Side-chain swaps in a minibinder against a RimI-like acetylase

The target is a ribosomal protein S18 acetylase RimI-like enzyme from Micrococcales, or possibly one domain of it. The site spans a helix, several strands and nearby loops, mixing hydrophobic side chains with charges of both signs.

Target sequence: MPALPSARIRPASVLDAAALARVHQQGWRETYRDRVPETVYTERDHTLEGQWAARLADPGDTHTWIAERDGEAVGLASARATGPGQVRPLELTLLYVLAAEQGRRTGLHLLRLAVGDAPCFLWVVEDNDRAVAFYRRQGFELDGARREQAAHGLLPEVRMVR

Starting minibinder, 68 residues: MDAAERRLWRLIGVIDEILRQAFGEARIVIPLSVLREARAVLRPYRDEPEYRERYESLDRLVRELERE

Folding the sequences together gives this model.
Amino acid sequence: MPALPSARIRPASVLDAAALARVHQQGWRETYRDRVPETVYTERDHTLEGQWAARLADPGDTHTWIAERDGEAVGLASARATGPGQVRPLELTLLYVLAAEQGRRTGLHLLRLAVGDAPCFLWVVEDNDRAVAFYRRQGFELDGARREQAAHGLLPEVRMVR
Amino acid sequence: MDAAERRLWRLIGVIDEILRQAFGEARIVIPLSVLREARAVLRPYRDEPEYRERYESLDRLVRELERE
């Protein structure tokens, strides 16, 4: 069976704020569905584009990649260089691929562009078995750290390191 | 962290991917403008053992694509 063509992946720019917000919010809804209260989603509908615009205008130690298919954003990844005292020098902070794009290696390609082969870490919702399996295939392993964040509807997260 | 180190981290994935593509392992479509930027970021390090092969592979790729 012939492989589907790869999505085009490029660094995000300030002009991408709306597209990144859409992918980020849709990725959340597809991943967490009714496990996150609807009020969390509706509040994010109003704030997320502004947050992206601010980050893209002043990214600091963060960088963001956007994946496109036929001119439409279908995925994103963000990473940041960390400071002293962190378990690794680089953190994968976001990785979302819309459901219709999944199974086309776009997530793998986004991960590779965001963090390369560098030692890095990430936080993933504890019972997201698909994401954990994906990261394990990429050399990440759970290190025992666990957290809860209000911004994620208090879903518990676990840290994976490579 | 200084600006040079920040630019290196921003493009670490491109830098590492060039070696994967040279060995036929990956097929990520990366725009020419991004490849040129990565080459520019690597140029100061081109004589260091850690980065020499990456720089040479990246420079070769950019030159080939510019000829097309």
């Amino acid at each position: 069976m012939p492989a589907l063509p790869s999505a085009r992946i490029r660094p995000a720019s300030v002009l991408d704020a709306a597209a990144l917000a859409r992918v980020h919010q849709q990725g959340w809804r597809e991943t967490y569905r009714d496990r996150v209260p609807e009020t969390v989603y509706t509040e994010r509908d109003h704030t997320l584009e502004g947050q992206w615009a601010a980050r893209l205008a002043d990214p600091g130690d963060t960088h963001t990649w956007i994946a496109e298919r036929d001119g439409e954003a279908v995925g994103l990844a963000s990473a940041r260089a960390t400071g002293p005292g962190q378990v690794r020098p680089l953190e994968l902070t976001l990785l979302y691929v819309l459901a219709a794009e999944q199974g086309r290696r776009t997530g793998l390609h986004l991960l590779r562009l965001a963090v390369g082969d560098a030692p890095c870490f990430l936080w993933v919702v504890e019972d997201n078995d698909r994401a954990v399996a994906f990261y394990r295939r990429q050399g990440f392993e759970l290190d025992g750290a666990r957290r809860e964040q209000a911004a994620h509807g208090l879903l518990p997260e676990v840290r994976m390191v490579r | 962290m200084d600006a040079a180190e920040r630019r290196l981290w921003r493009l670490i994935g491109v830098i590492d991917e060039i070696l994967r593509q040279a060995f036929g392992e990956a097929r990520i479509v990366i725009p020419l403008s991004v490849l040129r930027e990565a080459r520019a970021v690597l140029r100061p390090y081109r004589d260091e053992p850690e980065y020499r092969e990456r720089y040479e592979s990246l420079d070769r790729l950019v030159r080939e694509l510019e000829r097309e």

Every structure and outcome here comes from computation, and no affinity has been measured. Each variant makes swaps in the working design, the best binder so far, and is compared with it.

1. What do I12V and G13E, neighbors in the binder's first helix, do to the starting design? Prediction: a large loss. Valine is shorter than Ile12 and gives up its contact with target Val115. Glu13 finds no steady partner where glycine grazed target Arg112, Leu113 and Gly116. The binder sits differently, perhaps because glutamate needs more room than this spot offers.

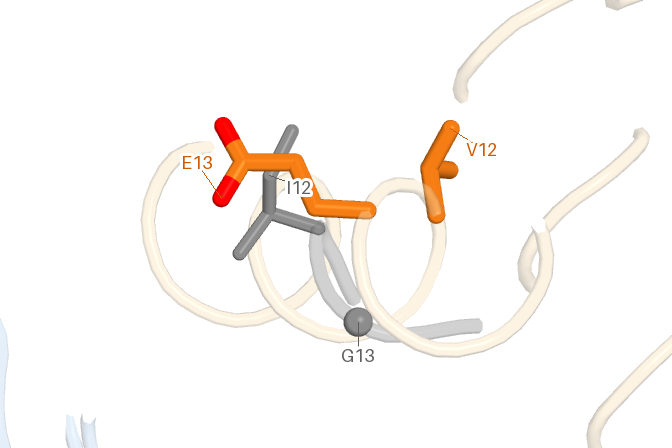
I12V and G13E, with the old binder laid onto the new pose; close-ups show old side chains in gray, new ones in orange and target residues in blue, though none is near enough here. In every panel, a dashed line is a polar contact in that particular model; the discussion ignores those that don't recur across predictions.

2. How does the binder fare with R20N in helix 1, I28H in the following loop and V34W in helix 2? Prediction: affinity is much lower. Arg20 formed a salt bridge with target Asp117, Ile28 lay against the target helix, and Val34 met target Pro11 and Trp65. The variant cannot be placed reliably, so its new contacts are unknown.

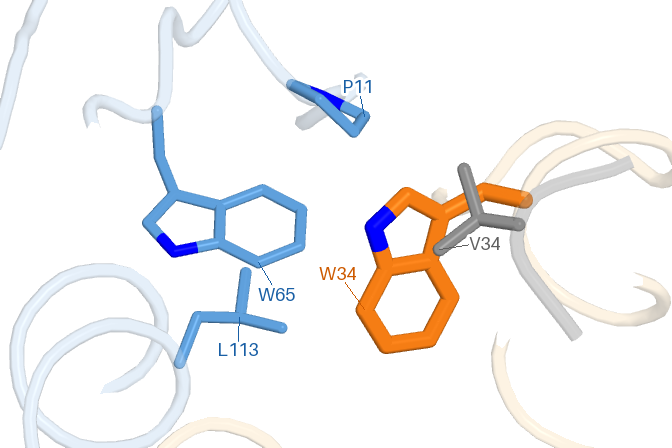
V34W beside target Pro11, Trp65 and Leu113.

3. What about L11Y with I12E, both in helix 1? Prediction: this variant comes out far behind, with no dependable binding mode. Leu11 rested on target Trp65 and Ile12 on target Val115. Burying a carboxylate against valine is usually costly, which makes Glu12 a plausible cause, although the swaps are not separated.

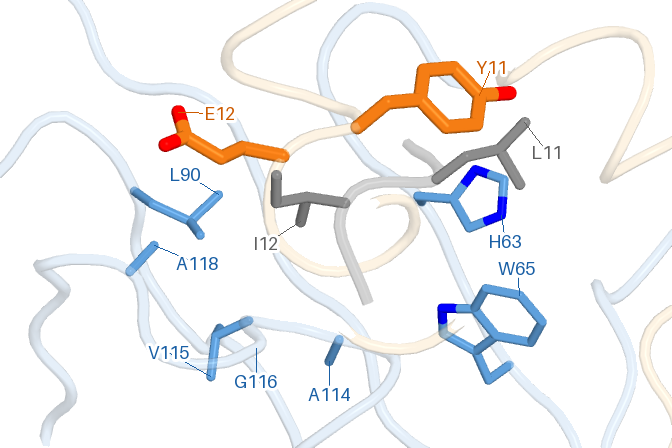
I12E and L11Y near target His63, Trp65, Leu90 and Val115.

4. Suppose we pair W9Y in helix 1 with R27G in the loop: what follows? Prediction: affinity is higher, and this becomes the working design. Tyr9 keeps tryptophan's contacts with target Pro89, Leu90 and Ala118, giving up Ala81. Arg27 only brushed the target, whereas Gly27 makes a backbone-to-backbone hydrogen bond with target Ile9. Glycine's flexibility may let the chains line up, though either swap could contribute.

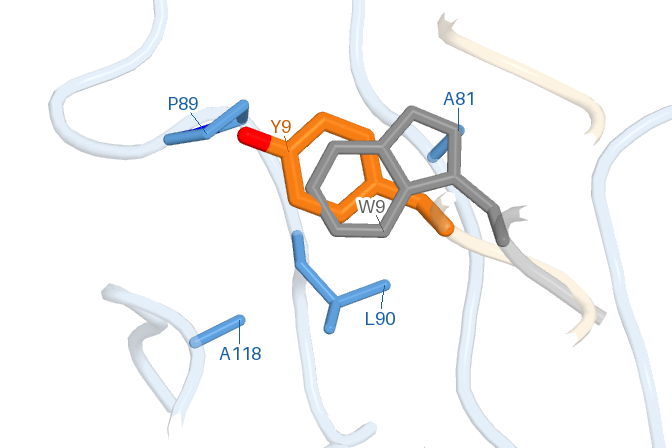
W9Y among target Ala81, Pro89, Leu90 and Ala118.

5. Which way do R10K in helix 1 and A26P in the loop move the design? Prediction: they destabilize the complex. Lys10 retains arginine's contact with target His63, touches target Asp61 and hydrogen-bonds to the backbone of target Gly60. Pro26, however, loses alanine's contact with target His109. New contacts at one position need not improve the whole interface.

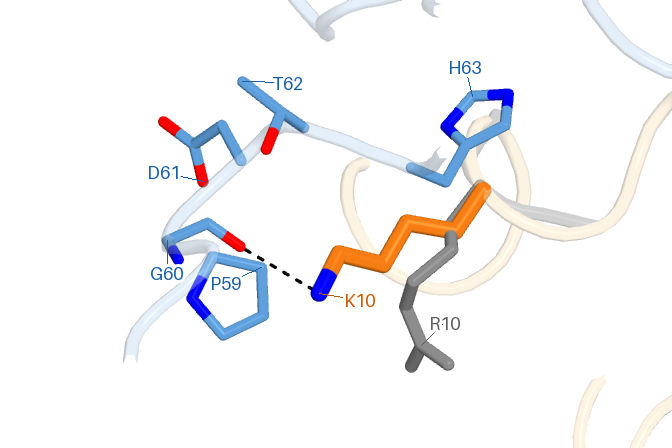
R10K alongside target Gly60, Asp61 and His63.

6. What happens with Y9L in helix 1, plus A26Y and V29Y in the loop? Prediction: a steep drop in affinity. Leu9 reaches only target Pro89, and Tyr26 loses target His109. Tyr29 still meets target Arg8 but lacks valine's backbone hydrogen bond to target Ile9. Both helix and loop appear to lose some grip.

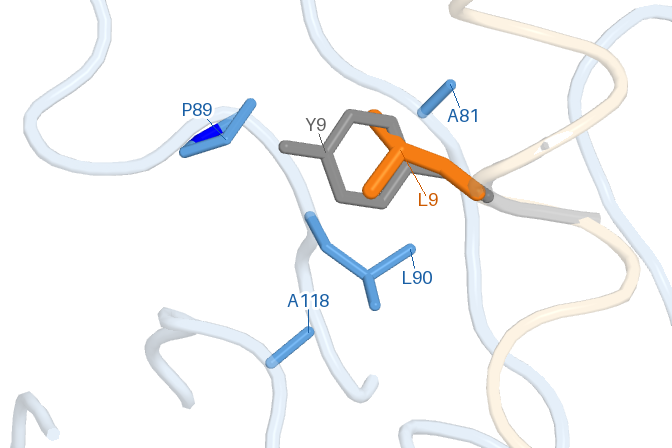
Y9L with target Ala81, Pro89, Leu90 and Ala118.

7. And if we make R10Y in helix 1, A26S in the loop and V34L in helix 2? Prediction: the complex is strongly destabilized, and no trustworthy arrangement emerges. Arg10 lay against target His63 and Ala26 against target His109, while Val34 hardly reached target Pro11. Disturbing the histidine contacts may matter, but no single swap can be blamed.

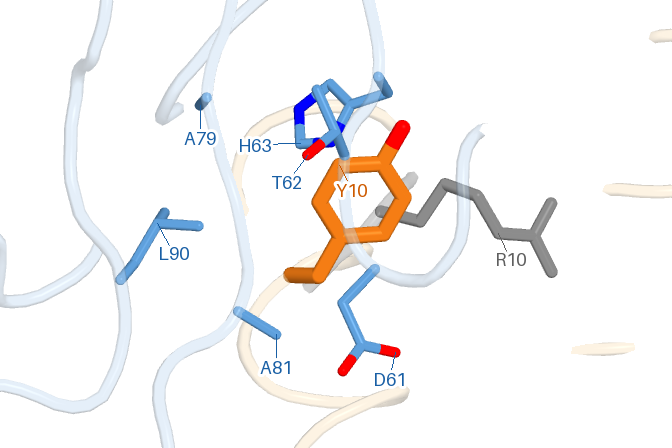
R10Y laid onto the earlier design's pose, near target Asp61, His63 and Leu90.

8. What comes of M1L at the N-terminus and I30G in the loop? Prediction: a large loss, leaving the binder's position uncertain. Met1 touched target Ala81 and Pro89, and Ile30 leaned on target Trp65. Glycine removes that hydrophobic side chain and may also loosen the loop beside its backbone pairing.

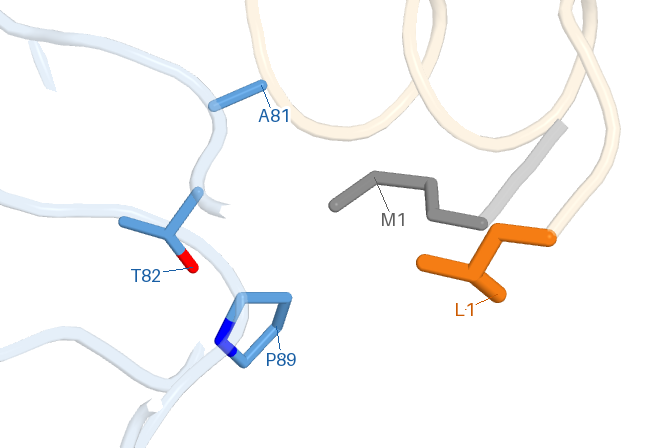
M1L laid onto the earlier design's pose, by target Ala81, Thr82 and Pro89.

9. Where do E17T in helix 1, and F23H and A26P in the loop, leave us? Prediction: the variant comes out ahead, and all three swaps carry forward. Glu17 skimmed target Arg112, but Thr17 settles against target Leu113, plausibly helped by its methyl group. Pro26 exchanges contact with target His109 for a hydrogen bond from its backbone to target Ser6, and binder Glu25 now hydrogen-bonds to that histidine. Position 23 has no lasting contact before or after. A26P also appeared in variant 5, so its company seems to matter.

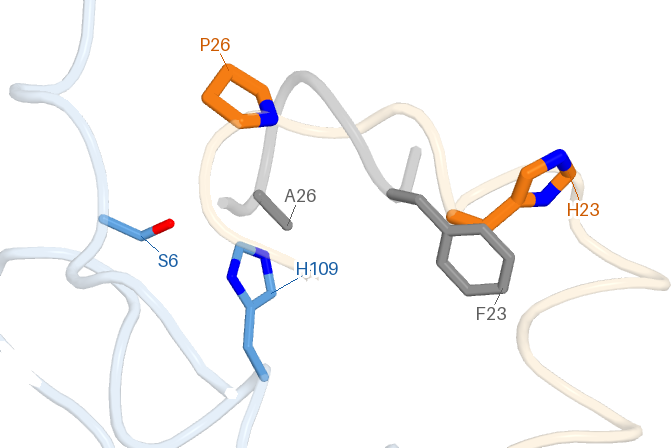
A26P and F23H with target Ser6 and His109.

10. How does helix 1 respond to R6W, Y9W and I12R together? Prediction: far lower affinity, without a credible placement. Arg6 made a salt bridge to target Asp61 and a hydrogen bond to the backbone of target Thr82, and tryptophan cannot replace its charge. Trp9 adds bulk, while Arg12 brings charge where isoleucine met the target's nonpolar Val115 and Ala118.

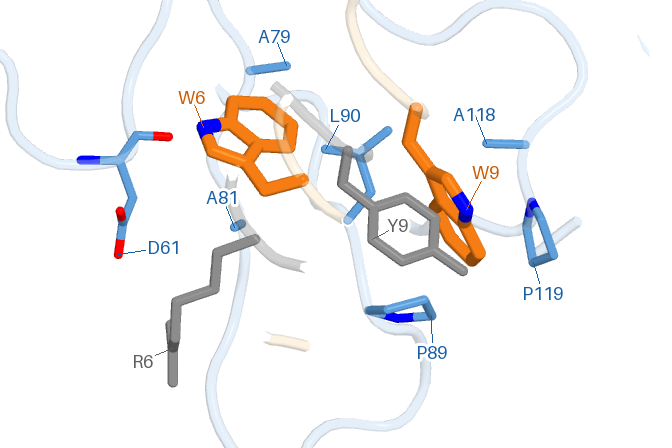
R6W and Y9W near target Asp61, Ala81, Pro89 and Leu90.

11. What would you expect from Y9W and T17K in helix 1, with G27R in the loop? Prediction: a major loss, and the binding geometry is unresolved. The swaps replace Tyr9 by target Pro89, Thr17 on target Leu113 and Gly27 paired with target Ile9. The starting design accommodated Trp9 and Arg27, so Lys17 or the changed surroundings may share responsibility.

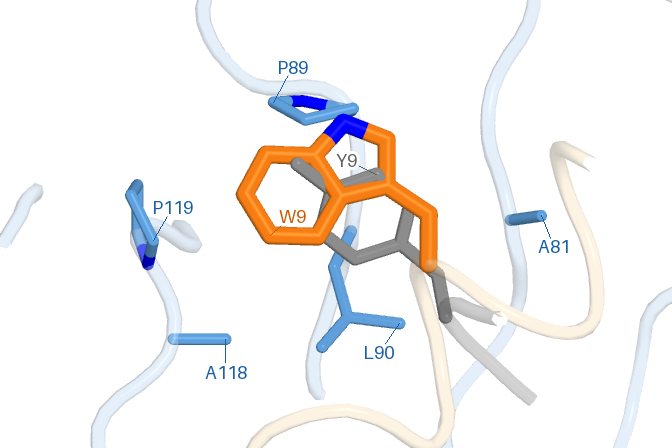
Y9W beside target Ala81, Pro89, Leu90 and Ala118.

12. What if two charges are reversed, with R10E in helix 1 and E25R in the loop? Prediction: the variant falls far behind and cannot be positioned with confidence. Arg10 engaged target His63, and Glu25 hydrogen-bonded to target His109. Repulsion is a reasonable guess, since Glu10 would lie near target Asp61, and Arg25 near the arginines of the target helix.

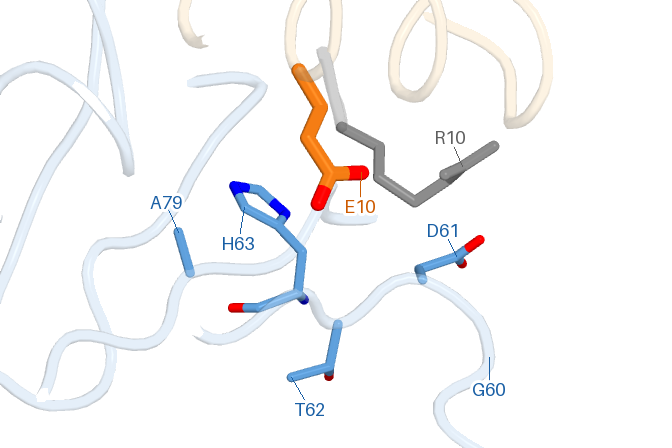
R10E laid onto the earlier design's pose, near target Gly60, Asp61 and His63.

13. How do R6W and Y9W in helix 1 fare alongside A40R in helix 2? Prediction: they greatly destabilize the complex, whose structure is left in doubt. Ala40 had no regular target partner. Suspicion therefore falls on the tryptophans shared with variant 10, which remove Arg6's charge and enlarge the ring facing target Pro89 and Leu90.

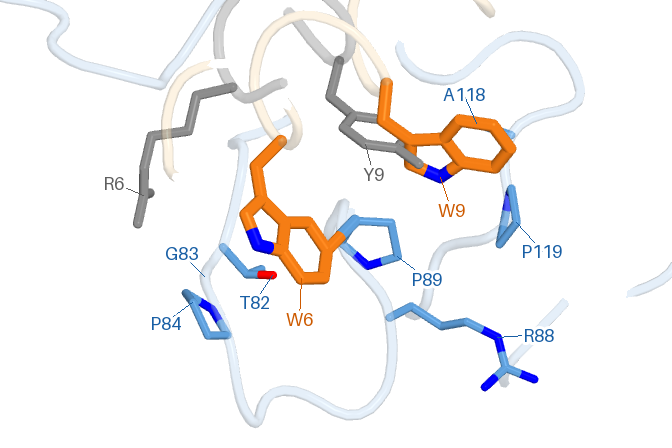
R6W and Y9W with target Thr82, Pro84, Arg88 and Pro89.

14. What is the effect of R6L with I12R in helix 1? Prediction: affinity is lower. Leu6 touches target Asp61 without arginine's salt bridge or its hydrogen bond to target Thr82. Arg12 keeps target Ala118 but loses Val115, and binder Thr17 leaves target Leu113. A new salt bridge from binder Glu25 to target Arg112 apparently does not compensate.

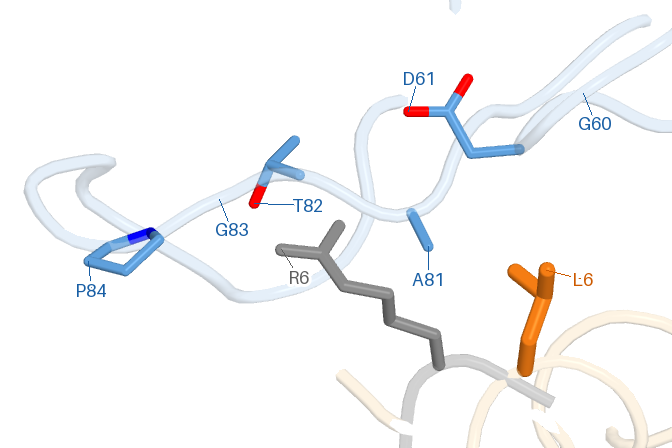
R6L next to target Asp61, Ala81 and Thr82.

15. What do L11Y and I18V, both in helix 1, bring? Prediction: a gain, so both join the working design. Neither position holds a steady target contact just before or after the swaps, so their own contacts do not explain it. Elsewhere, binder Glu25 gains a salt bridge with target Arg105 and binder Ile30 meets target Leu113, while Tyr9 loses target Ala118. The benefit may be indirect.

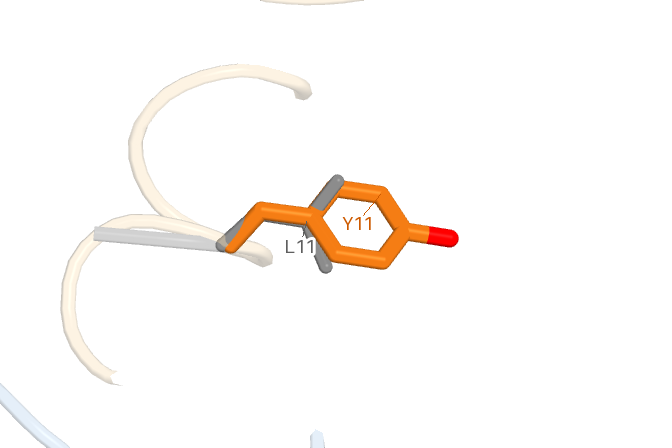
L11Y, with no target residue near enough to draw.

16. How about R6N in helix 1 and E25H in the loop? Prediction: affinity falls sharply. Asn6 hydrogen-bonds to target Asp61 but cannot form a salt bridge, and His25 loses glutamate's links to target Arg105 and His109. The backbone bonds from binder Pro26 and Gly27 also vanish, suggesting that the charged contacts help hold the loop in register.

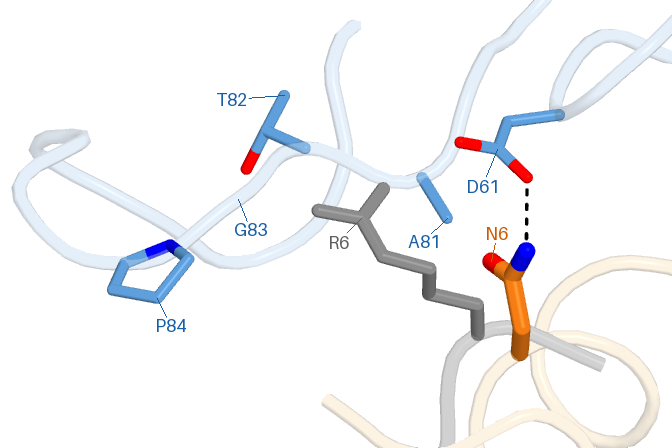
R6N near target Asp61, Ala81 and Thr82.

17. What results from R6W and I12R in helix 1, with Tyr9 left in place? Prediction: the variant lands far behind. Trp6 lies against target Asp61, Ala81 and Leu90 but lacks arginine's polar bonds. Arg12 trades hydrophobic packing for a salt bridge with target Asp117, while binder Asp16 and Arg20 lose their bonds to that residue. The binder shifts, and the new bridge may come at the expense of the old bonds.

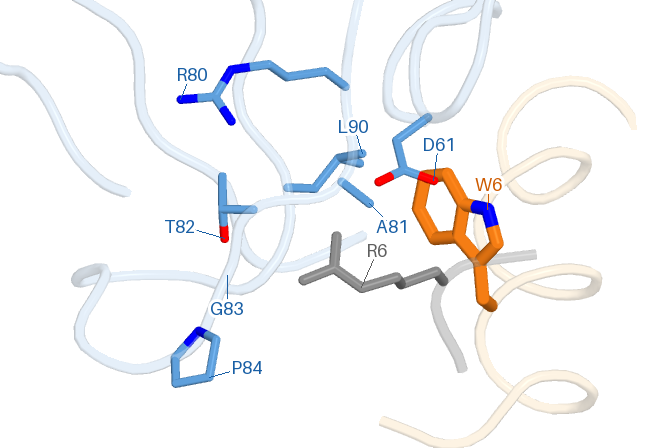
R6W among target Asp61, Ala81, Thr82 and Leu90.

18. What follows from A22G in the loop, V41A in helix 2 and R67A in helix 3? Prediction: a large loss. None of these positions touches the target consistently in either design, so direct contacts give no explanation. Smaller side chains may weaken support within the binder's fold, and binder Arg6 does lose its contacts with target Ala81 and Thr82.

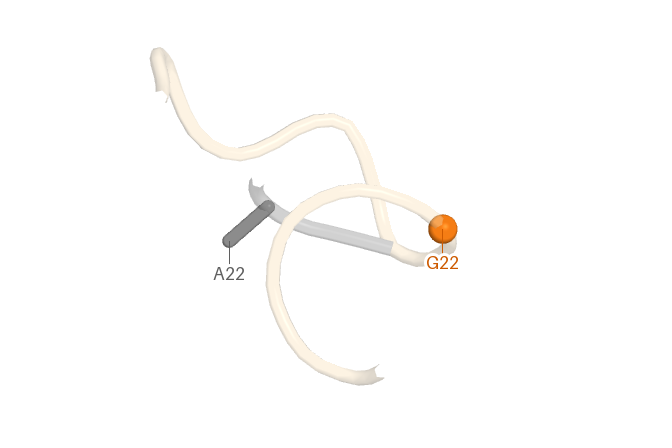
A22G, with the old binder laid onto the new pose and no target residue close enough to show.

The best design overall is variant 15, carrying W9Y, L11Y, E17T, I18V, F23H, A26P and R27G. It comes out far ahead of the start in the prediction, with a confidently modelled interface.

Its sequence: MDAAERRLYRYIGVIDTVLRQAHGEPGIVIPLSVLREARAVLRPYRDEPEYRERYESLDRLVRELERE

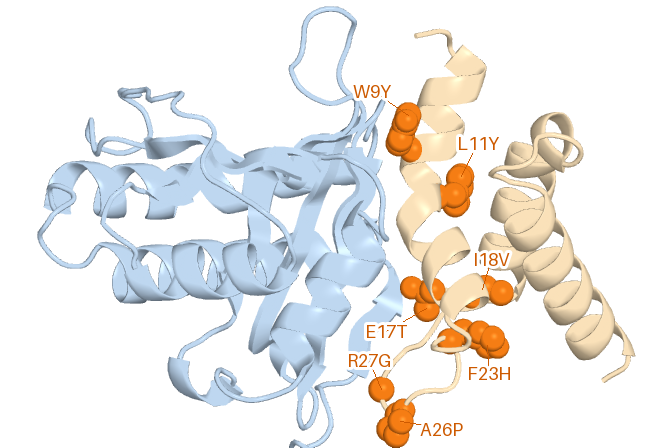
The whole final complex, with the target pale blue, the binder pale orange and side chains that differ from the start as orange spheres.

So what does this target want from a binder? Along helix 1, the predictions favor a largely hydrophobic middle between charged anchors. Binder Arg6 pairs with target Asp61, and binder Arg20 with target Asp117, whose backbone also bonds to binder Asp16. Between them, Tyr9 offers a ring to target Pro89 and Leu90, and Arg10 rests on target His63. The compact, branched Ile12, Val14 and Thr17 meet target Val115, Trp65 and Leu113, respectively.

In the binder's loop, the predictions favor an acidic Glu25 facing target Arg105 and His109, backbone pairing of Gly27 and Val29 with target Ile9, and hydrophobic Ile28 and Ile30 against the target helix. They disfavor variants that remove the charge at binder position 6, shorten or charge position 12, reverse the charges at 10 and 25, or trim positions 22, 41 and 67 together. Because the swaps always come in groups, each preference for a single position remains an inference.